# Teaching a nanobody to grip a phage tail assembly protein

The target is a phage tail assembly protein from Gammaproteobacteria, and the binder is a nanobody.

Target sequence: MAKDKGAVKVIEPVTLDTPIKRGDTEITQVYVKKPNSGSLRGTSLTDLMGMDVVGLMKVLPRITNPSLTEVEIQNMDPADLVQLGSELVGFLLPKSALPGYQED

Starting nanobody sequence: DVQLVESGGGLVHPGGSLRLSCAASGRTFSLPLMGWFRQAPGKDREFVAAILYSGRFTYYADSVQGRFTISRDNDKNSVYLQMNSLKPEDTAVYYCAAYSRGTKSLGPESVAYWGRGTQVTVSS

Folding the sequences together gives this model.
């Protein structure tokens, strides 16, 4: 099984500094799940690694729970956008990023 | 644009512990990946640990895995390195580092800003 190979994920939500209002409720915590290639369609990996807002507006709705809208992402607190974007960067950073990783 | 100031270094016996702090100022939240490097006398500066903005993604050199813990407090713009079970080979100047935005490598070539360093000495 895939989880027996050390892929144990402990999912903790991102707590927003500025809650997002939806009518009588508000979103204070957002889970960011690991993207697959379909989640990244229409975006550039380089742009996402640099936290380009246009790229984040396309990807974050596909990988957040509750699913955030592009408008919510466009208008959110910049610190919260960095929090959510850094989760995505964490999933995308390759193993070869570590110094001394063997590759040719 | 970004200034990094390390503290918490000192002299400790083998098996002891130290906690390093790095206070960051300037546009630090625009550089979400930060870490620690160290340089022993006569050696190249080497990667120790790195942490992303949220604190959920951490990376460690094999030589420190399980002994060192990197953490951050974004409200204080600070990054910490808890060093346990220290060995004489951990003796080095430890540098706080902020990586360039969009980096795909944790090597020193990807670091945009360095601190001045803090000395850690583990005396046998």
């Amino acid at each position: 099984m895939a989880k027996d190979k050390g892929a144990v994920k402990v999912i903790e939500p991102v707590t927003l500094d500025t809650p997002i209002k939806r009518g009588d409720t508000e979103i204070t915590q957002v889970y960011v799940k690991k993207p697959n290639s379909g989640s990244l369609r229409g975006t550039s990996l380089t742009d996402l690694m640099g936290m380009d807002v246009v790229g984040l507006m396309k990807v974050l709705p596909r990988i957040t729970n509750p699913s955030l809208t592009e408008v919510e992402i466009q208008n959110m607190d910049p610190a919260d956008l960095v929090q959510l974007g850094s989760e995505l960067v964490g999933f995308l950073l390759p193993k070869s990023a570590l110094p001394g990783y063997q590759e040719d | 644009d970004v200034q990094l100031v390390e503290s918490g270094g000192g002299l400790v016996h083998p098996g002891g512990s130290l906690r390093l702090s790095c206070a960051a100022s300037g546009r630090t939240f625009s550089l979400p990946l930060m870490g620690w490097f160290r340089q022993a006398p006569g050696k190249d500066r080497e990667f120790v640990a790195a942490i992303l903005y949220s604190g959920r993604f951490t990376y460690y050199a094999d030589s420190v895995q399980g002994r060192f813990t990197i953490s951050r407090d974004n409200d204080k713009n600070s990054v910490y390195l808890q060093m346990n079970s220290l060995k004489p080979e951990d003796t080095a100047v430890y540098y706080c580092a902020a990586y360039s935005r969009g980096t795909k490598s944790l090597g020193p070539e990807s670091v945009a800003y360095w601190g001045r360093g803090t000395q850690v000495t583990v005396s046998s």

Every structure here, and every verdict on whether a change helps or hurts binding, is a computed prediction that no experiment has checked.

## 1. Position 56, CDR2: arginine to leucine

Problem: For the p.Arg56Leu variant, in which direction does binding to the target move? In the template, the binder's Arg56 forms a salt bridge with the target's Glu87, packs against Glu12 and Glu87, and hydrogen-bonds through its side chain to the backbone of Glu12.

Solution: Downward: binding is predicted to deteriorate, so the template stays as it was. The model gives no trustworthy placement for the new complex, so Leu56 has no contacts to read. The likely reason is charge: leucine can neither pair with an acidic residue nor hydrogen-bond through its side chain, and this spot faces two glutamates.

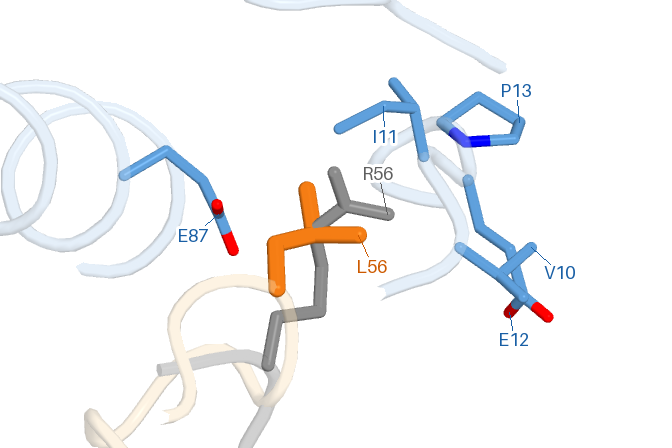
Close-up of p.Arg56Leu with the target's Val10, Ile11, Glu12, Pro13 and Glu87; the old side chain is gray, the new one orange and the target's residues blue. Only one of the repeated predictions is pictured each time, with dashes for its possible hydrogen bonds; the text follows the consensus of the predictions, so the two can differ.

## 2. Position 57, CDR2: phenylalanine to isoleucine

Problem: What is the best estimate for p.Phe57Ile: does it strengthen, weaken or preserve binding? The template's Phe57 lies against the target's Glu87, Gly90 and Phe91.

Solution: It weakens binding, by this estimate, and by a large margin. The template is kept. Again the predicted complex is too uncertain to show where the new side chain goes. Isoleucine is still greasy, so hydrophobicity alone seems not to be enough; the loss of a flat aromatic ring that can lie against Phe91 is a plausible cause.

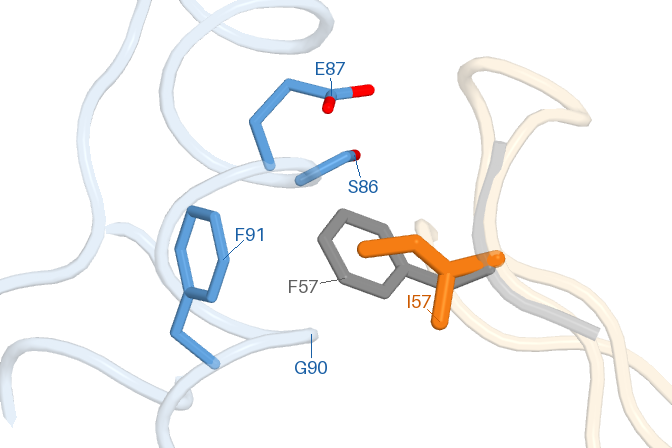
Close-up of p.Phe57Ile with the target's Ser86, Glu87, Gly90 and Phe91.

## 3. Two CDR2 positions and one in CDR3

Problem: Evaluate p.Tyr53Thr + p.Phe57Val + p.Lys104Met: better binder, worse binder, or equivalent? Tyr53 packs on the target's Val82 and Gln83, and Phe57 on Glu87, Gly90 and Phe91. Lys104, in CDR3, only grazes Thr46, Leu93, Pro94 and Ala97.

Solution: Worse binder, by prediction, and far worse, so none of the three substitutions is carried forward. No reliable arrangement emerges for the candidate. Two aromatic side chains shrink at once, which probably strips contact area from CDR2, but the trial cannot divide the blame among the three changes.

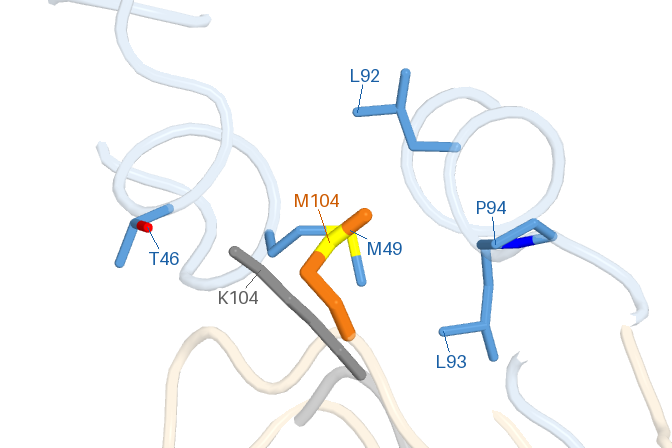
Close-up of p.Lys104Met, one of this candidate's three substitutions, with the target's Thr46, Met49, Leu92, Leu93 and Pro94.

## 4. One change in each CDR

Problem: Is p.Pro32Ile + p.Ser54Asn + p.Leu106Ile bad news for the binding of the nanobody? Pro32 in CDR1 packs on the target's Met51. Ser54 in CDR2 hydrogen-bonds to Glu87. Leu106 in CDR3 packs on Ala97, Leu98 and Pro99, and its backbone pairs with that of Ala97.

Solution: Yes, it's bad news: the predicted loss is large, and the template is unchanged. The modelled complex is not dependable enough to supply new contacts. All three changes are modest in chemical character, so nothing here explains the size of the drop or says which substitution matters most.

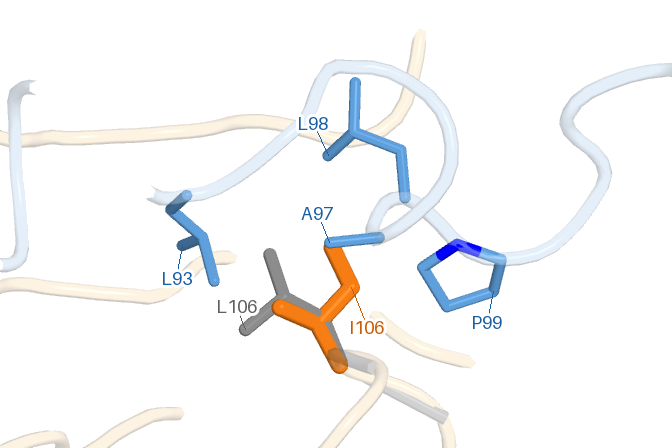
Close-up of p.Leu106Ile, one of this candidate's three substitutions, laid onto the earlier design's pose, with the target's Leu93, Ala97, Leu98 and Pro99.

## 5. Position 56 again: arginine to histidine

Problem: How does p.Arg56His affect this binder compared with the template? The residue being replaced is the same Arg56, with its salt bridge to the target's Glu87 and its side-chain hydrogen bond to the backbone of Glu12.

Solution: It probably outperforms the template by a wide margin, and p.Arg56His is carried forward. His56 packs on the target's Val10, Glu12, Val14 and Glu87, hydrogen-bonds to Glu87, and pairs backbone to backbone with Val10. Its neighbors gain too: Phe57 reaches Lys9, Tyr59 packs on Ala7, and the backbone of Thr58 pairs with that of Val8. A likely reason is that histidine, smaller than arginine but still polar, keeps a link to Glu87 while CDR2 gains contact along the target's strand.

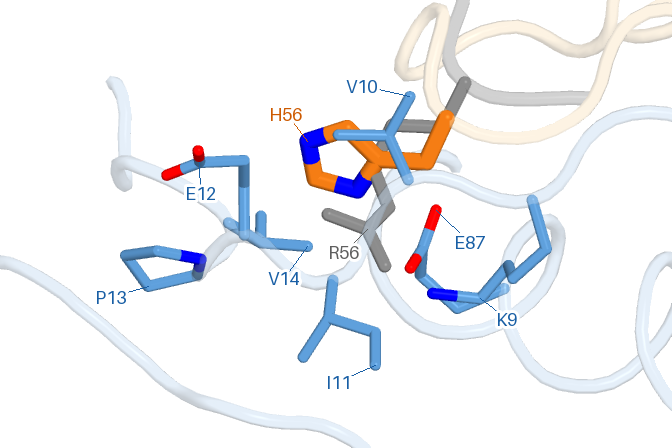
Close-up of p.Arg56His with the target's Lys9, Val10, Ile11, Glu12, Pro13, Val14 and Glu87.

## 6. Position 101, CDR3: arginine to leucine

Problem: For the p.Arg101Leu variant, what is the direction of any change in binding to the target? Arg101 packs on the target's Gly50 and Met51, and its side chain hydrogen-bonds to their backbone.

Solution: No directional change is predicted, and the template keeps its arginine. Leu101 still packs on Gly50 and Met51 but gives up the hydrogen bonds. Greasy contact with Met51 may roughly offset the lost polar ones.

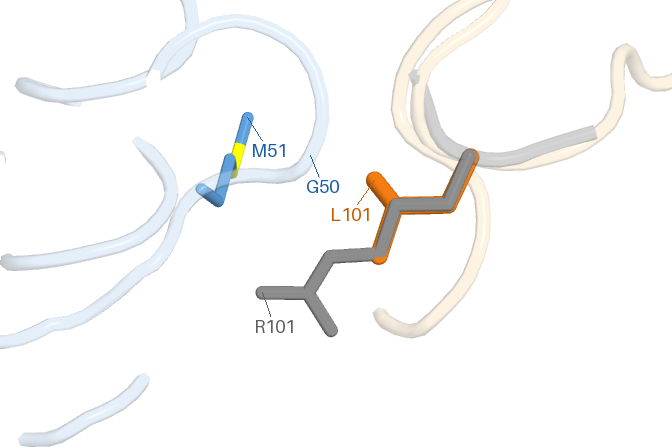
Close-up of p.Arg101Leu with the target's Gly50 and Met51.

## 7. Position 32, CDR1: proline to leucine

Problem: Does p.Pro32Leu strengthen, weaken or preserve binding to the target, as a best estimate? Pro32 packs only on the target's Met51.

Solution: It strengthens binding, by this estimate, and plainly so. p.Pro32Leu joins p.Arg56His in the template. Leu32 packs on both Met51 and Ser86, and nearby CDR1 residues join in: Thr28 now touches Val82, while Phe29 packs on Met51 and Val82. Leucine's larger, flexible hydrophobic side chain probably suits this mostly greasy patch better than proline does.

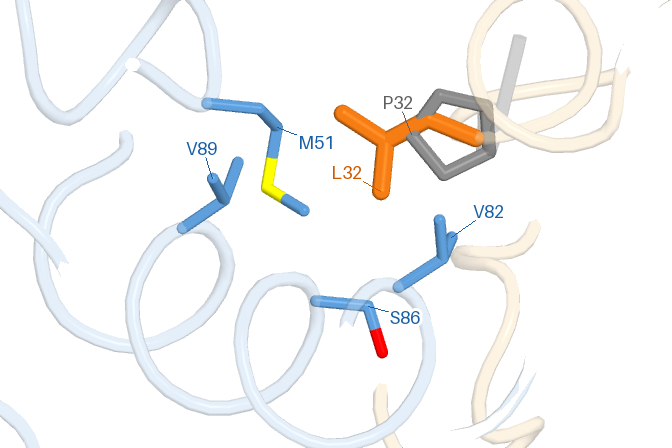
Close-up of p.Pro32Leu with the target's Met51, Val82, Ser86 and Val89.

## 8. Position 104, CDR3: lysine to leucine

Problem: Evaluate p.Lys104Leu: better binder, worse binder, or equivalent? Lys104 sits loosely near the target's Leu93, Pro94 and Ala97 without settling on any of them.

Solution: Equivalent, by prediction, so the lysine stays. Leu104 does pack on Met49 and Pro94, as a hydrophobic side chain might. Elsewhere the exchange is mixed: the backbone of Tyr53 gains a hydrogen bond to Ser86, while Leu52 and Ser54 lose their contacts with that same serine. These shifts may cancel out.

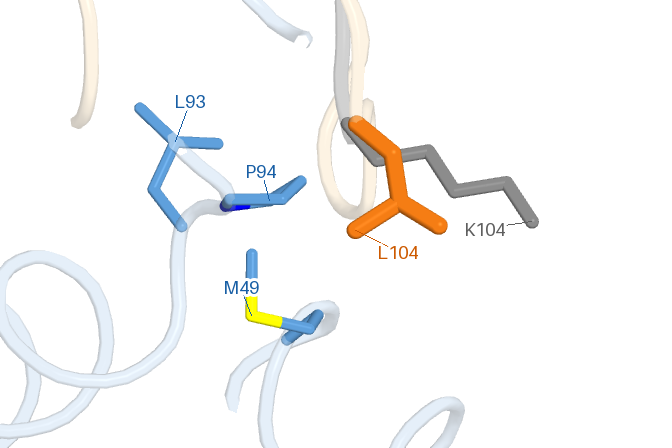
Close-up of p.Lys104Leu with the target's Met49, Leu93 and Pro94.

## 9. One CDR1 position and two in CDR3

Problem: Is p.Thr28Val + p.Arg101Leu + p.Lys104Arg bad news for the binding of the nanobody? Thr28 packs on the target's Val82. Arg101 packs on Gly50 and hydrogen-bonds to its backbone, and Lys104 has only loose contacts with Leu93, Pro94 and Ala97.

Solution: No, it's good news: binding is predicted to improve plainly, and all three substitutions enter the template. Val28 packs on Pro78, Ala79 and Val82, and Arg104 finds Leu45. Leu101, by contrast, is left with only faint contact around Met49, Gly50 and Met51. Valine's greasier side chain fits the hydrophobic surroundings of position 28, which may contribute, but the three were not separated here.

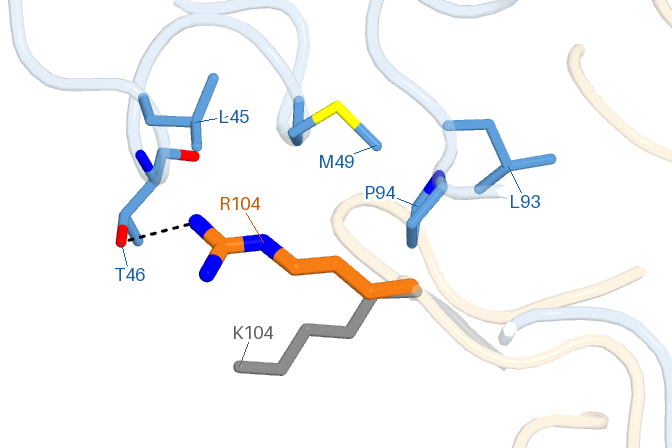
Close-up of p.Lys104Arg, one of this candidate's three substitutions, with the target's Leu45, Thr46, Met49, Leu93 and Pro94.

## 10. Position 104: arginine to asparagine

Problem: How does p.Arg104Asn compare with the template? The newly installed Arg104 packs on the target's Leu45.

Solution: It probably matches the template, which keeps Arg104. The shorter, uncharged Asn104 leaves Leu45 and packs on Pro94 instead. One modest contact replaces another, which fits a position where neither length nor positive charge seems essential.

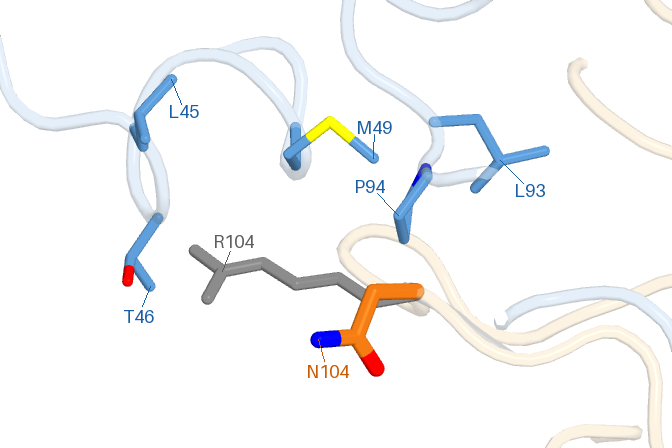
Close-up of p.Arg104Asn with the target's Leu45, Thr46, Met49, Leu93 and Pro94.

## 11. Three changes within CDR2

Problem: For the p.Leu52Thr + p.Tyr53Met + p.Phe57Glu variant, which way does binding go? Leu52 packs on the target's Ser86 and Val89, Tyr53 on Val82 and Gln83, and Phe57 on Lys9, Glu87, Gly90 and Phe91.

Solution: Downward, and steeply: binding is predicted to deteriorate greatly, so the template stands. No believable binding arrangement comes out of the model. Placing a negative Glu57 near the target's Glu87 probably invites repulsion, although the other two changes could share responsibility.

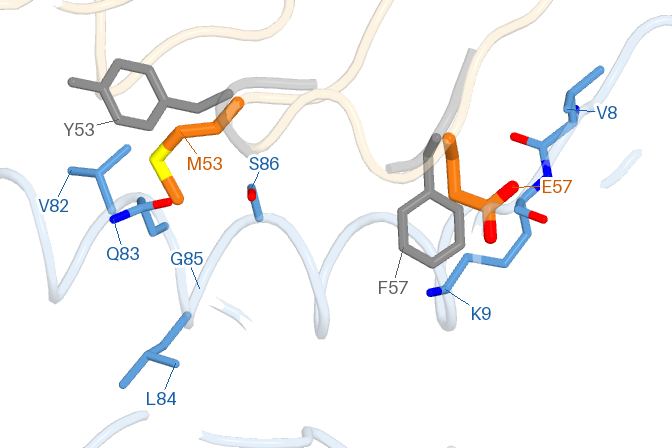
Close-up of p.Tyr53Met and p.Phe57Glu, two of this candidate's three substitutions, laid onto the earlier design's pose, with the target's Val8, Lys9, Val82, Gln83, Leu84, Gly85 and Ser86.

## 12. Position 105, CDR3: serine to glycine

Problem: What is the best estimate for p.Ser105Gly: stronger, weaker or preserved binding? Ser105 has only marginal contact with the target's Ala97.

Solution: Binding is preserved, by this estimate, and the serine remains. Gly105 is just as marginal against Ala97, though the neighboring Leu106 loses its packing on Pro99. A side chain that does so little probably leaves little to lose.

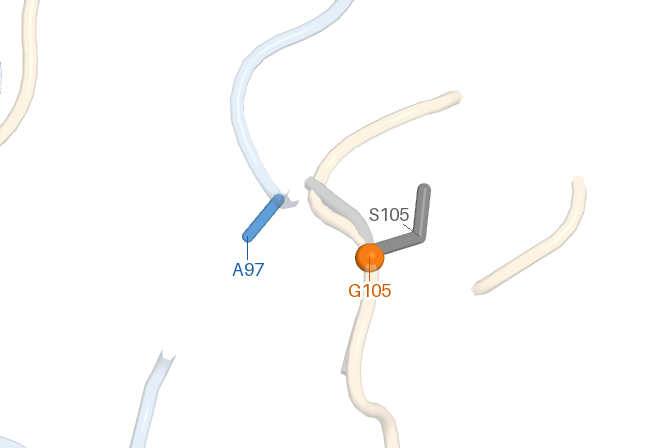
Close-up of p.Ser105Gly with the target's Ala97.

## 13. One change in each CDR, including position 56

Problem: Evaluate p.Leu32Ile + p.His56Arg + p.Arg104Leu: better binder, worse binder, or equivalent? Leu32 packs on the target's Met51, Val82 and Ser86. His56 packs on Val10, Glu12, Val14 and Glu87, with a hydrogen bond to Glu87 and backbone pairing with Val10. Arg104 packs on Leu45.

Solution: Worse binder, by prediction, and far worse; the template is retained. Arg56 regains its salt bridge with Glu87 and its side-chain bond to the backbone of Glu12, but the contacts with Val10 and Val14 vanish. Ile32 drops Ser86, Leu104 moves to Met49, and Val28 loses Pro78 and Ala79. The lost strand contacts probably matter, though the changes came together.

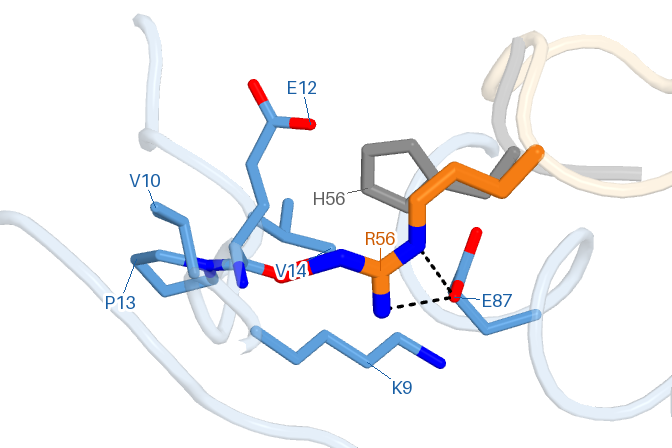
Close-up of p.His56Arg, one of this candidate's three substitutions, with the target's Lys9, Val10, Glu12, Pro13, Val14 and Glu87.

## 14. Positions 28, 56 and 104 together

Problem: Is p.Val28Thr + p.His56Arg + p.Arg104Ile bad news for binding? Val28 packs on the target's Pro78, Ala79 and Val82; His56 and Arg104 have the contacts just described for the template.

Solution: Yes, it's bad news, a plain predicted loss, and nothing is carried forward. Thr28 keeps only Val82. Arg56 returns to Glu12 and Glu87, while Phe57 loses Lys9 and Thr58 loses its backbone pairing with Val8. Ile104 packs on Met49 and Pro94. Less contact along the target's strand is again a reasonable suspect, but not an isolated one.

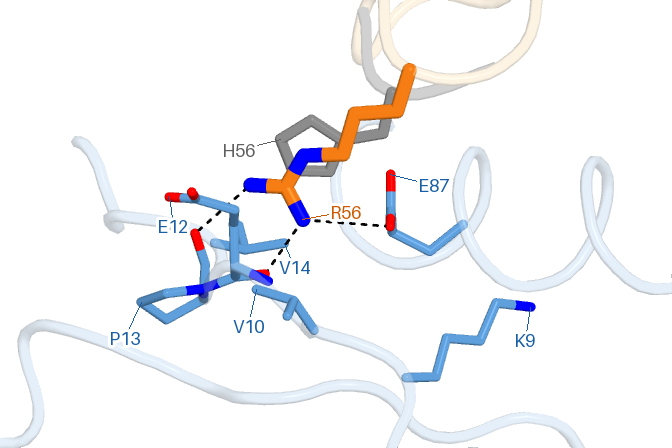
Close-up of p.His56Arg, one of this candidate's three substitutions, with the target's Lys9, Val10, Glu12, Pro13, Val14 and Glu87.

## 15. Position 105 again: serine to arginine

Problem: How does p.Ser105Arg affect this binder compared with the template? Ser105 is the same residue that brushes the target's Ala97.

Solution: It probably matches the template, so serine stays. Despite its length and charge, Arg105 finds nothing beyond the same faint touch on Ala97, and Leu106 again loses Pro99. The side chain at this position probably contributes little.

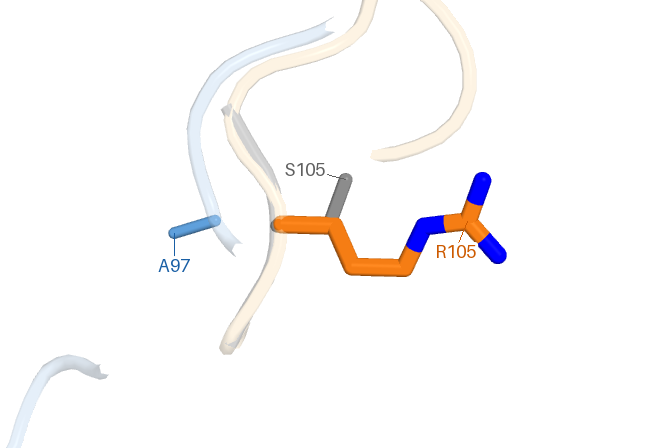
Close-up of p.Ser105Arg with the target's Ala97.

## 16. Position 102, CDR3: glycine to valine

Problem: For the p.Gly102Val variant, in which direction does binding change? Gly102 makes a backbone-to-backbone hydrogen bond with the target's Met49.

Solution: Downward: binding is predicted to deteriorate, and the template keeps Gly102. Val102 loses that bond and has only slight contact with Thr46 and Gly50, while His56 lets go of Val14. Valine's added bulk is probably unwelcome where the backbone itself comes close to the target.

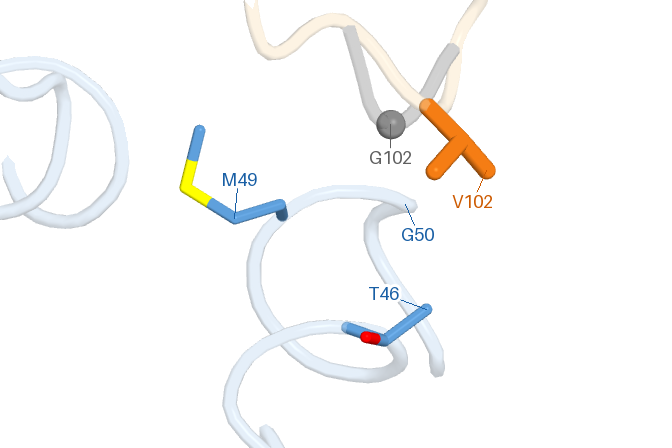
Close-up of p.Gly102Val with the target's Thr46, Met49 and Gly50.

## The design that stands at the end

The best design is the template from the ninth trial, carrying p.Thr28Val + p.Pro32Leu + p.Arg56His + p.Arg101Leu + p.Lys104Arg. It is predicted to bind far better than the starting nanobody.

Final nanobody sequence: DVQLVESGGGLVHPGGSLRLSCAASGRVFSLLLMGWFRQAPGKDREFVAAILYSGHFTYYADSVQGRFTISRDNDKNSVYLQMNSLKPEDTAVYYCAAYSLGTRSLGPESVAYWGRGTQVTVSS

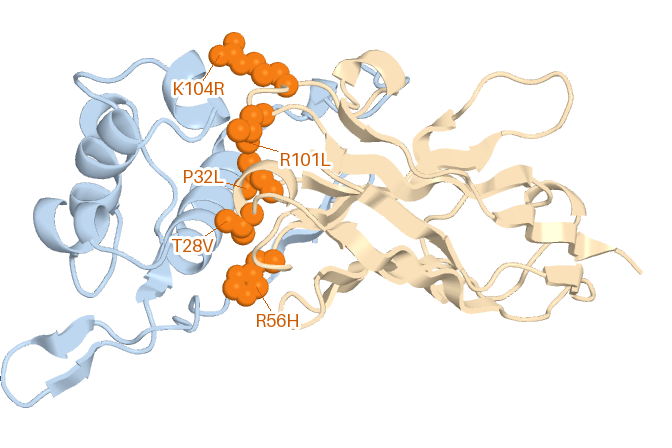
The whole final complex, with the target pale blue, the binder pale orange and the side chains that differ from the start shown as orange spheres.

## What this target wants from a binder

The predictions favor a CDR2 that runs along the target's strand while packing on its helices. Position 56 is the clearest lesson: histidine does far better than arginine, and leucine does worse than arginine. A polar side chain that can engage Glu87 suits this site, but a salt bridge alone is not the best answer.

Position 57 favors phenylalanine. Isoleucine alone is predicted to be far worse, and valine and glutamate each appear only in combinations that fail badly. Leu52 and Tyr53 also look worth keeping, though their replacements were never tested alone.

In CDR1, the predictions favor leucine over proline at position 32, facing Met51, Val82 and Ser86. Valine at position 28 adds greasy contact with Pro78 and Ala79, but its own share of the benefit is unproven.

In CDR3, Gly102 is best left small so that its backbone can meet Met49. Leu106 covers Ala97, Leu98 and Pro99, and its only replacement came within a failed combination. Positions 101, 104 and 105 look forgiving: single changes there leave predicted binding about the same, so they offer room to adjust other properties.

Above all, the predictions advise against trading away the aromatic ring at position 57, the polar side chain at position 56 or the glycine at position 102.